The target is a SIS domain-containing protein from Actinomycetes. Its binding site spans a helical surface and neighbouring strands and loops, with many acidic side chains.

Target sequence: MIDDLTALISQVIDDNHDALDSSAEAIAASGRDGGLIYAAGAGHSLAAVMETFFRAGGLAFVRPLWNDRILPLAGARASTAAEREVGLGAGIAQQAPITDADTVLIFSNSGVNPYPVEIAEHAREQGATVIAMTSVAASATAPKRADHRLFEVADIVLDTAVPAGDVTWPPEAPVTAPASTLLTASLWAAILRRIDTIAPDAPRWKSANVAGTDDLNAALVERFGPRIPEL

Starting 81-residue minibinder: MSSSSLSSLSPEELRELLKEGEKAFKKLLKAAEKIVREGKAKGESDSKIERKAMKLYYRIQQKFPFLRDSFKKALDEMISS

The two are predicted to dock like this:
């Protein structure tokens, strides 16, 4: 498996070719129509949320949906309990002005906890396009903790294909090497590459390691800061 | 484990999938025509109409990924007519 990490990534990207095209089209359409991308996840899926937000080469119109209750760094056991709490996801999503011009991107490998499902349901009710990065097979076999699984609510499913439990190594009896964050980051990069082709003028963060970029990024913060509180 | 590539199917399996796809495509077109007609009647923008109709395809995309380009083309024609 470790020797085949690039093969794993390539396979997942290839298997999602059409869903990646559709995701890039939906996100580009939101950008053209003055919408945002809302990115959401709980627990370790916040690594994927962070990958979409405020980094070189990323889109400037991403707004995270989160609070400290679902952040493991603020209390790991409490964050596990919080993502299972009915109403927390809905409450966080309802505090943002989500509209049908927006795209909502949700990361949850199991896709069975109330938190991601409630965000997806609210976004769908608001007419936004809902994109989920989730493992369909792992989700289908997991115990339900909500009325629906995330993949049942989303408009577009980017299937990470990670086995239940997320671990991949050794292949015969996996106990380590969780793959979901690696695969969600790779799928996001694949979306970004597609967006460069179909919407080359999309606003993007510049690297702070290149002279003169601080002014460019400051202009983006000024442009998007009124709509994205975390900027 | 997403949907299999078409090249991995037997000829019989491929024929059956394509038949199902044809039925699904006809249903998609009928549902899309309704969305376009109603959206135009409400004065919705072409962009909003397109986003609503594309969701119909997105929800079947895993089984019928090969329908995307044909559906997009047909939808663009409906909206511009």
């Amino acid at each position: 498996m470790i020797d085949d990490l690039t093969a794993l990534i390539s396979q997942v990207i290839d298997d999602n070719h059409d869903a990646l095209d559709s995701s890039a089209e939906a996100i580009a359409a939101s950008g053209r129509d003055g919408g945002l991308i809302y990115a959401a996840g709980a627990g370790h899926s916040l690594a994927a949320v962070m990958e979409t937000f405020f980094r070189a080469g990323g889109l400037a119109f991403v707004r995270p949906l989160w609070n400290d209750r679902i952040l493991p760094l603020a209390g790991a056991r409490a964050s596990t309990a919080a993502e299972r709490e009915v109403g927390l996801g809905a409450g966080i999503a309802q505090q943002a002005p989500i509209t049908d011009a927006d795209t909502v991107l949700i990361f949850s490998n199991s896709g069975v906890n109330p938190y991601p499902v409630e965000i997806a349901e609210h976004a769908r009710e608001q007419g936004a396009t809902v994109i989920a990065m989730t493992s369909v097979a792992a989700s289908a076999t997991a115990p339900k903790r909500a009325d629906h699984r995330l993949f049942e609510v989303a408009d577009i499913v980017l299937d990470t294909a990670v086995p239940a439990g997320d671990v991949t190594w050794p292949p015969e009896a996996p106990v380590t090497a969780p793959a979901s964050t690696l695969l969600t980051a790779s799928l996001w990069a694949a979306i970004l590459r597609r967006i460069d082709t179909i919407a080359p003028d999309a606003p993007r963060w510049k690297s702070a390691n290149v002279a003169g970029t601080d002014d460019l990024n400051a202009a983006l913060v000024e442009r998007f800061g009124p709509r994205i509180p975390e900027l | 484990m997403s949907s299999s590539s078409l090249s991995s199917l037997s000829p019989e399996e491929l024929r059956e999938l394509l038949k199902e796809g044809e039925k699904a495509f006809k249903k998609l077109l009928k549902a899309a025509e309704k969305i376009v007609r109603e959206g135009k009647a409400k004065g919705e923008s072409d962009s909003k109409i397109e986003r609503k109709a594309m969701k119909l395809y997105y929800r079947i995309q895993q089984k019928f990924p090969f329908l995307r380009d044909s559906f997009k083309k047909a939808l663009d024609e409906m909206i511009s007519s």

All structures and binding effects described here are computed predictions, not laboratory measurements. Each mutant is made from, and compared with, the parent sequence, meaning the best design so far.

Problem: How does Gln61Lys compare with the parent sequence in affinity?

Solution: It is predicted to fall far short. Gln61, on binder helix 3, rests against target Asp18 and Ala19 and hydrogen-bonds to Ser22. With lysine, the binder has no reliable placement, so nearby acids apparently do not guarantee that a positive charge fits.

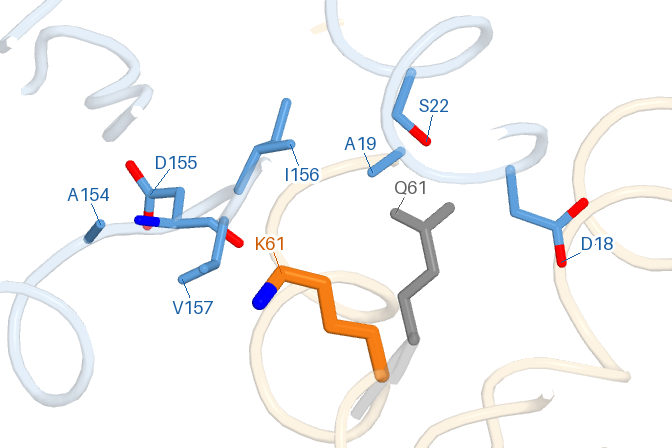
Gln61Lys near target Asp18, Ala19 and Ser22, with the old side chain gray, the new one orange and target residues blue. The close-ups each come from a single predicted structure, whose polar contacts are dashed; the text follows the consensus of the predictions, so the two can differ.

Problem: Is Ser47Arg bad news for binding?

Solution: No, the prediction is about neutral, and the parent sequence stays. On helix 3, serine's hydrogen bond to target Asp33 becomes a salt bridge. Arginine also bonds to the backbone of target Arg32, but their like charges may offset the gains.

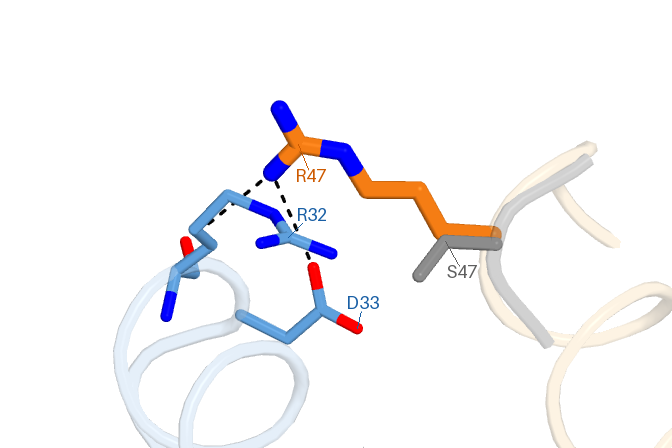
Ser47Arg beside target Arg32 and Asp33.

Problem: Does Glu16Arg/Lys72Leu/Met78Phe leave affinity intact?

Solution: Yes, predicted affinity is roughly intact, though the mutations are not adopted. Leucine removes the salt bridge from Lys72, on helix 4, to target Glu25, suggesting that this link is dispensable. Binder positions 16 and 78 make no lasting target contact.

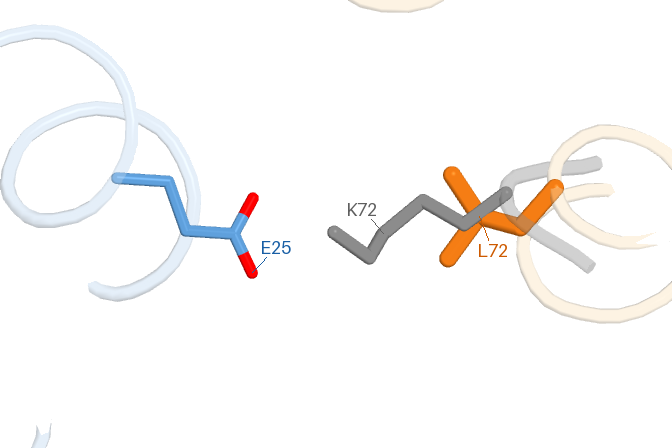
Lys72Leu beside target Glu25.

Problem: What happens to binding with Arg59Met?

Solution: Predicted binding decreases sharply. Arg59, on helix 3, forms a salt bridge with target Asp155, whereas neutral methionine finds no steady partner. The bridge seems to outweigh any repulsion from nearby target Arg124.

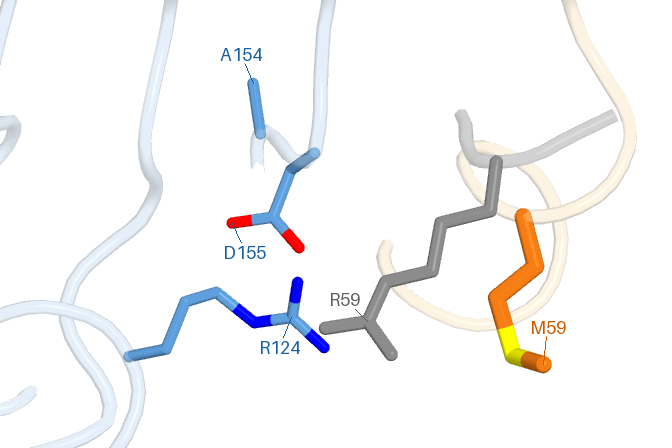
Arg59Met near target Arg124 and Asp155.

Problem: Is Ser47Ala/Lys55Glu/Arg68Ala worse at binding than the parent sequence?

Solution: Yes, it is predicted to be far worse, with no dependable docking. In the parent sequence, Ser47 bonds to target Asp33, Lys55 to the backbone of target Gly127 and Ala128, and Arg68 pairs with target Glu25. Alanines cannot make these bonds, and Glu55 may repel target Asp155, but the effects cannot be separated.

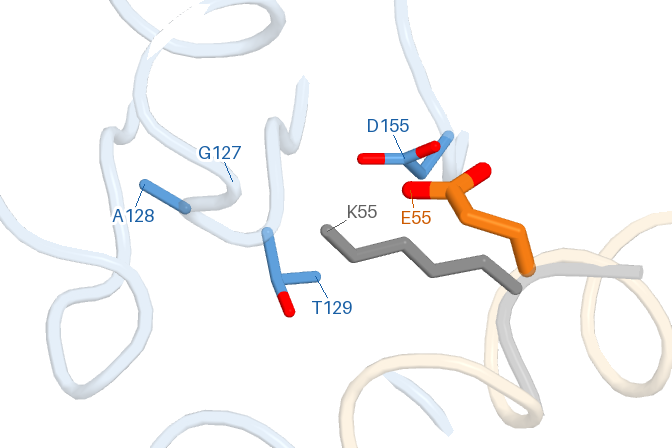
Lys55Glu laid onto the parent sequence's pose, near target Gly127, Ala128, Thr129 and Asp155.

Problem: What is the call on Glu16Lys/Gln61Arg/Arg68Lys: keep, cut or indifferent?

Solution: Cut; modelled binding worsens greatly, and no convincing complex forms. Binder position 16 has no steady contact to lose, while Gln61 and Arg68 engage target Ser22 and Glu25. A positive charge at 61 is a plausible cause, echoing Gln61Lys, though it is not isolated here.

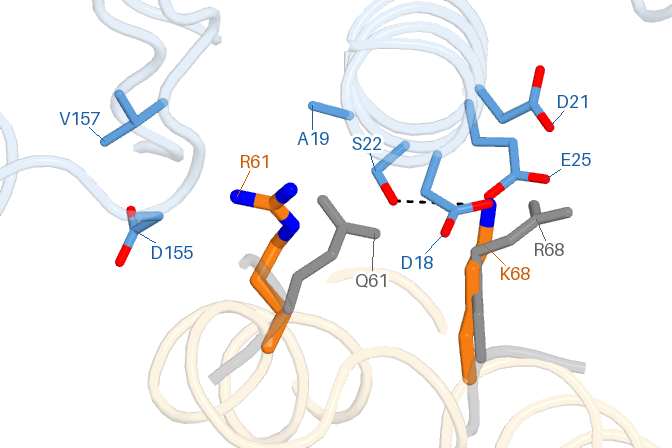
Gln61Arg/Arg68Lys near target Asp18, Ser22 and Glu25.

Problem: How does Arg68Lys alone compare with the parent sequence?

Solution: It outperforms it in predicted binding and becomes the new parent sequence. On helix 4, lysine keeps the salt bridge to target Glu25 and trades contact with Asp21 for a hydrogen bond to Ser22. Its compact charged tip may fit better between these partners. This also strengthens the suspicion against Gln61Arg in the previous mutant.

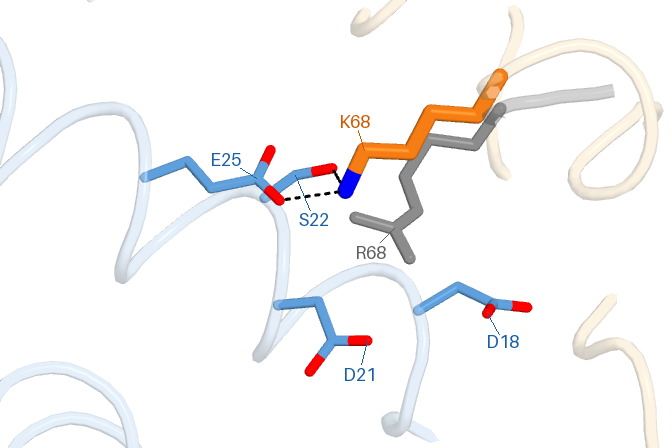
Arg68Lys near target Asp21, Ser22 and Glu25.

Problem: Does Glu33Arg spell trouble for binding?

Solution: No, computed binding is about level, and the parent sequence stands. Neither side chain at this helix 2 position holds onto the target, probably explaining why reversing the charge matters little.

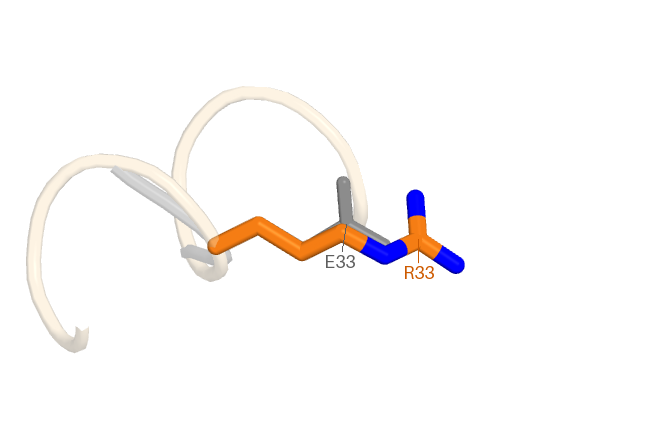
Glu33Arg, with no target residue close enough to draw.

Problem: Does Ser5Lys/Arg15Glu/Gln61Glu leave affinity unchanged?

Solution: No, predicted affinity increases, and all three mutations join the parent sequence. Lys5, on helix 1, gains a salt bridge to target Asp15 where serine had no stable contact. Glu61 keeps the hydrogen bond to target Ser22 and lies against Asp18, while binder position 15 stays uninvolved. Either the new bridge or glutamate's strength as a hydrogen-bond acceptor could account for the gain.

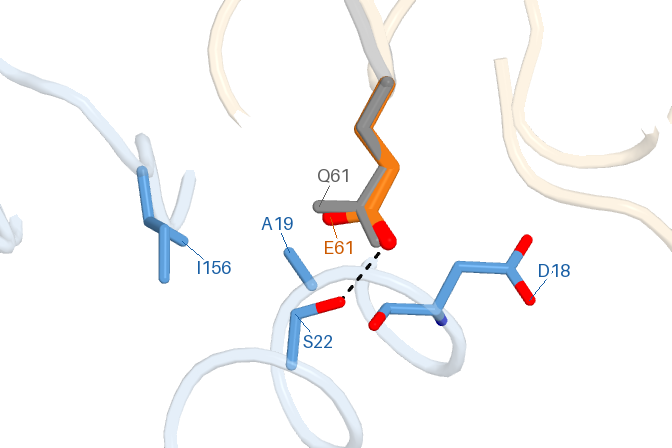
Gln61Glu near target Asp18, Ala19 and Ser22.

Problem: If Tyr58His is introduced, what happens to binding?

Solution: Binding is expected to drop steeply. Tyr58, on helix 3, nestles among target Ser22, Ala26, Thr129, Asp155 and Ile156. Histidine retains only Ser22 and Ile156, so its smaller, more polar ring probably underfills the space. New hydrogen bonds from binder Arg59 to the target backbone do not compensate.

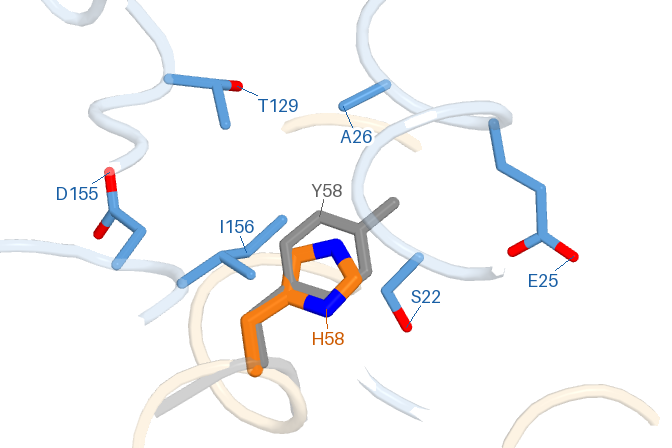
Tyr58His among target Ser22, Ala26, Thr129, Asp155 and Ile156.

Problem: Is Ser3His/Arg51Tyr/Gln62Thr a weaker binder than the parent sequence?

Solution: Yes, much weaker by prediction, and its position on the target is uncertain. Arg51, on helix 3, bridges target Asp33 and Asp100 with a charge that tyrosine lacks. However, Ser3 bonds to target Asp18 and Gln62 to the backbone of target Val157, so any of the mutations may contribute.

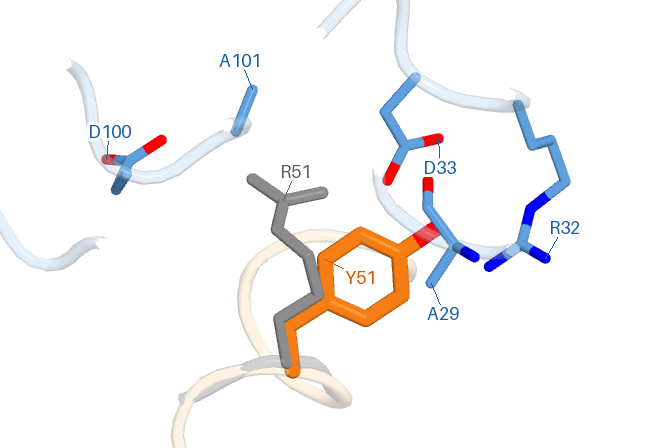
Arg51Tyr laid onto the parent sequence's pose, near target Ala29, Asp33 and Asp100.

Problem: Keep, cut or indifferent for Ser8Glu?

Solution: Indifferent; modelled binding is essentially flat, so serine stays. Neither residue at this helix 1 position engages the target steadily, and a new contact between binder Arg59 and target Arg124 brings no evident benefit.

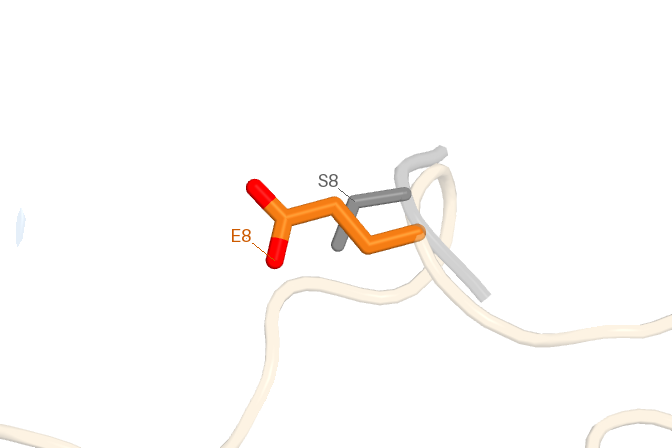
Ser8Glu, with no target residue near enough to show.

Problem: How does Ile35Leu/Glu61Gln/Lys68Arg measure up to the parent sequence?

Solution: Its predicted affinity falls short. Arg68 holds target Glu25 but loses the bond to Ser22, while Gln61 keeps its own bond to Ser22 and adds one to the backbone of target Asp18. Binder position 35 has no lasting contact. The result fits the earlier advantage of Lys68, without settling what Glu61 contributes.

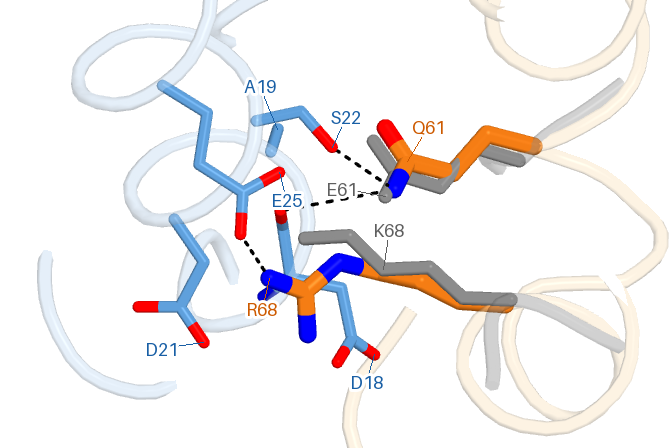
Glu61Gln/Lys68Arg near target Asp18, Ser22 and Glu25.

Problem: Is Ser3Lys/Lys55His/Lys68Asp bad news for binding?

Solution: Yes, predicted binding suffers badly, and no trustworthy arrangement emerges. Asp68 would face target Glu25 with a like charge, and histidine may not reach the backbone of target Gly127 as Lys55 does. Ser3's side-chain bond to target Asp18 is also at stake, so no single cause stands out.

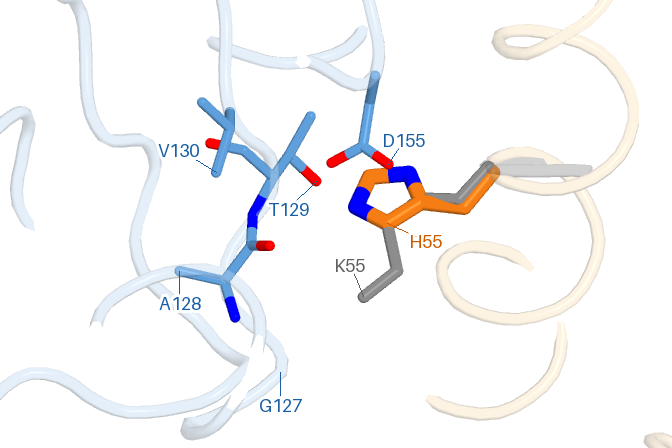
Lys55His laid onto the parent sequence's pose, near target Gly127, Thr129 and Asp155.

Problem: Is affinity preserved with Lys48His/Arg59Leu/Lys68Met?

Solution: No, computed affinity drops heavily, and the binder cannot be placed with confidence. The replaced residues form salt bridges with target Asp100, Asp155 and Glu25, respectively. Their largely neutral replacements probably forfeit that attraction, consistent with Arg59Met.

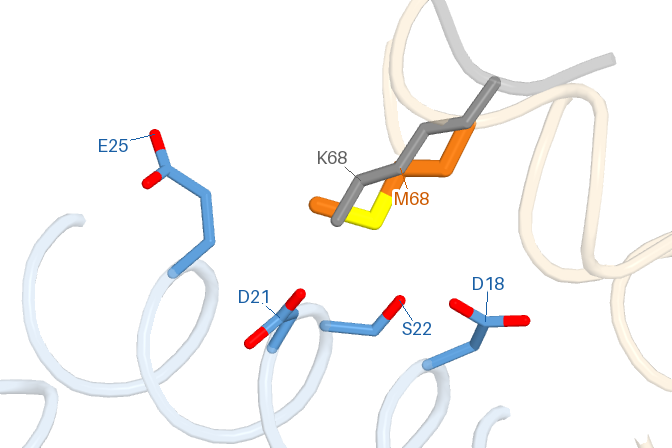
Lys68Met near target Ser22 and Glu25.

Problem: What does introducing Asp76Ala do to binding?

Solution: Predicted binding stays about where it is, and the mutation is left behind. This helix 4 position makes no persistent target contact before or after.

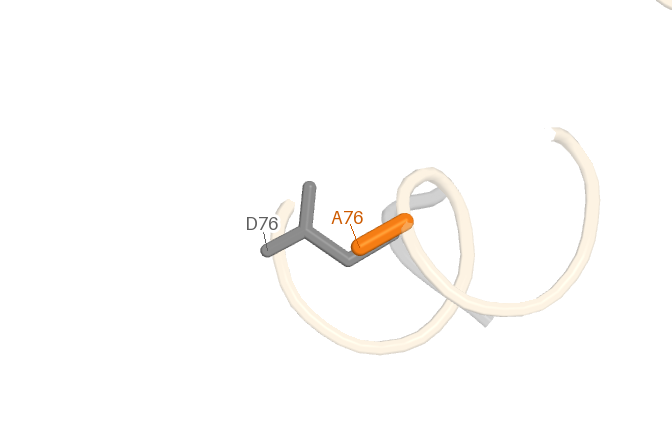
Asp76Ala, with no target residue within drawing range.

Problem: Does Glu33Arg/Leu56Ile/Asp69Glu bind less well than the parent sequence?

Solution: No, it is predicted to be roughly equivalent, and the parent sequence remains. These positions, on helices 2, 3 and 4, lack steady target contacts in either form.

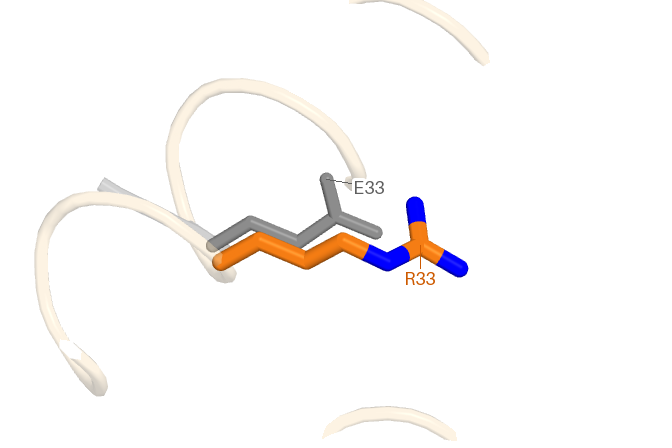
Glu33Arg, with no target residue close enough to appear.

The best design overall is Ser5Lys/Arg15Glu/Gln61Glu/Arg68Lys, which is predicted to bind far better than the start, with a confidently modelled interface.

Final sequence: MSSSKLSSLSPEELEELLKEGEKAFKKLLKAAEKIVREGKAKGESDSKIERKAMKLYYRIEQKFPFLKDSFKKALDEMISS

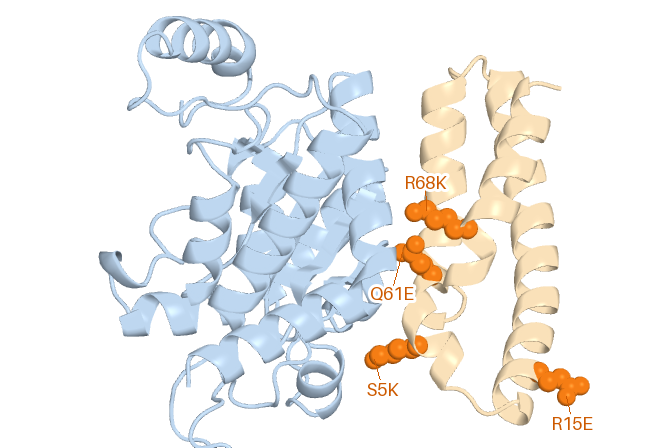
The final complex, with the target pale blue, the binder pale orange and side chains that differ from the start as orange spheres.

The predictions favor a binder whose helix 3 carries the interface, supported by helices 1 and 4. Single mutations make the clearest case for a large aromatic tyrosine at 58, a positive arginine at 59 facing target Asp155, and lysine at 68 linking target Ser22 and Glu25. Combined mutations suggest, less firmly, keeping positive side chains at binder positions 5, 48, 51 and 55. Position 61 suits a hydrogen-bond acceptor for target Ser22, either glutamate or glutamine.

The predictions argue against lysine, and probably arginine, at 61, against histidine at 58, and against neutralizing Arg59 or stripping several positive charges from the binding face. Extra positive charge appears useful only where it has a well-placed partner, and changes outside the interface seem to offer little.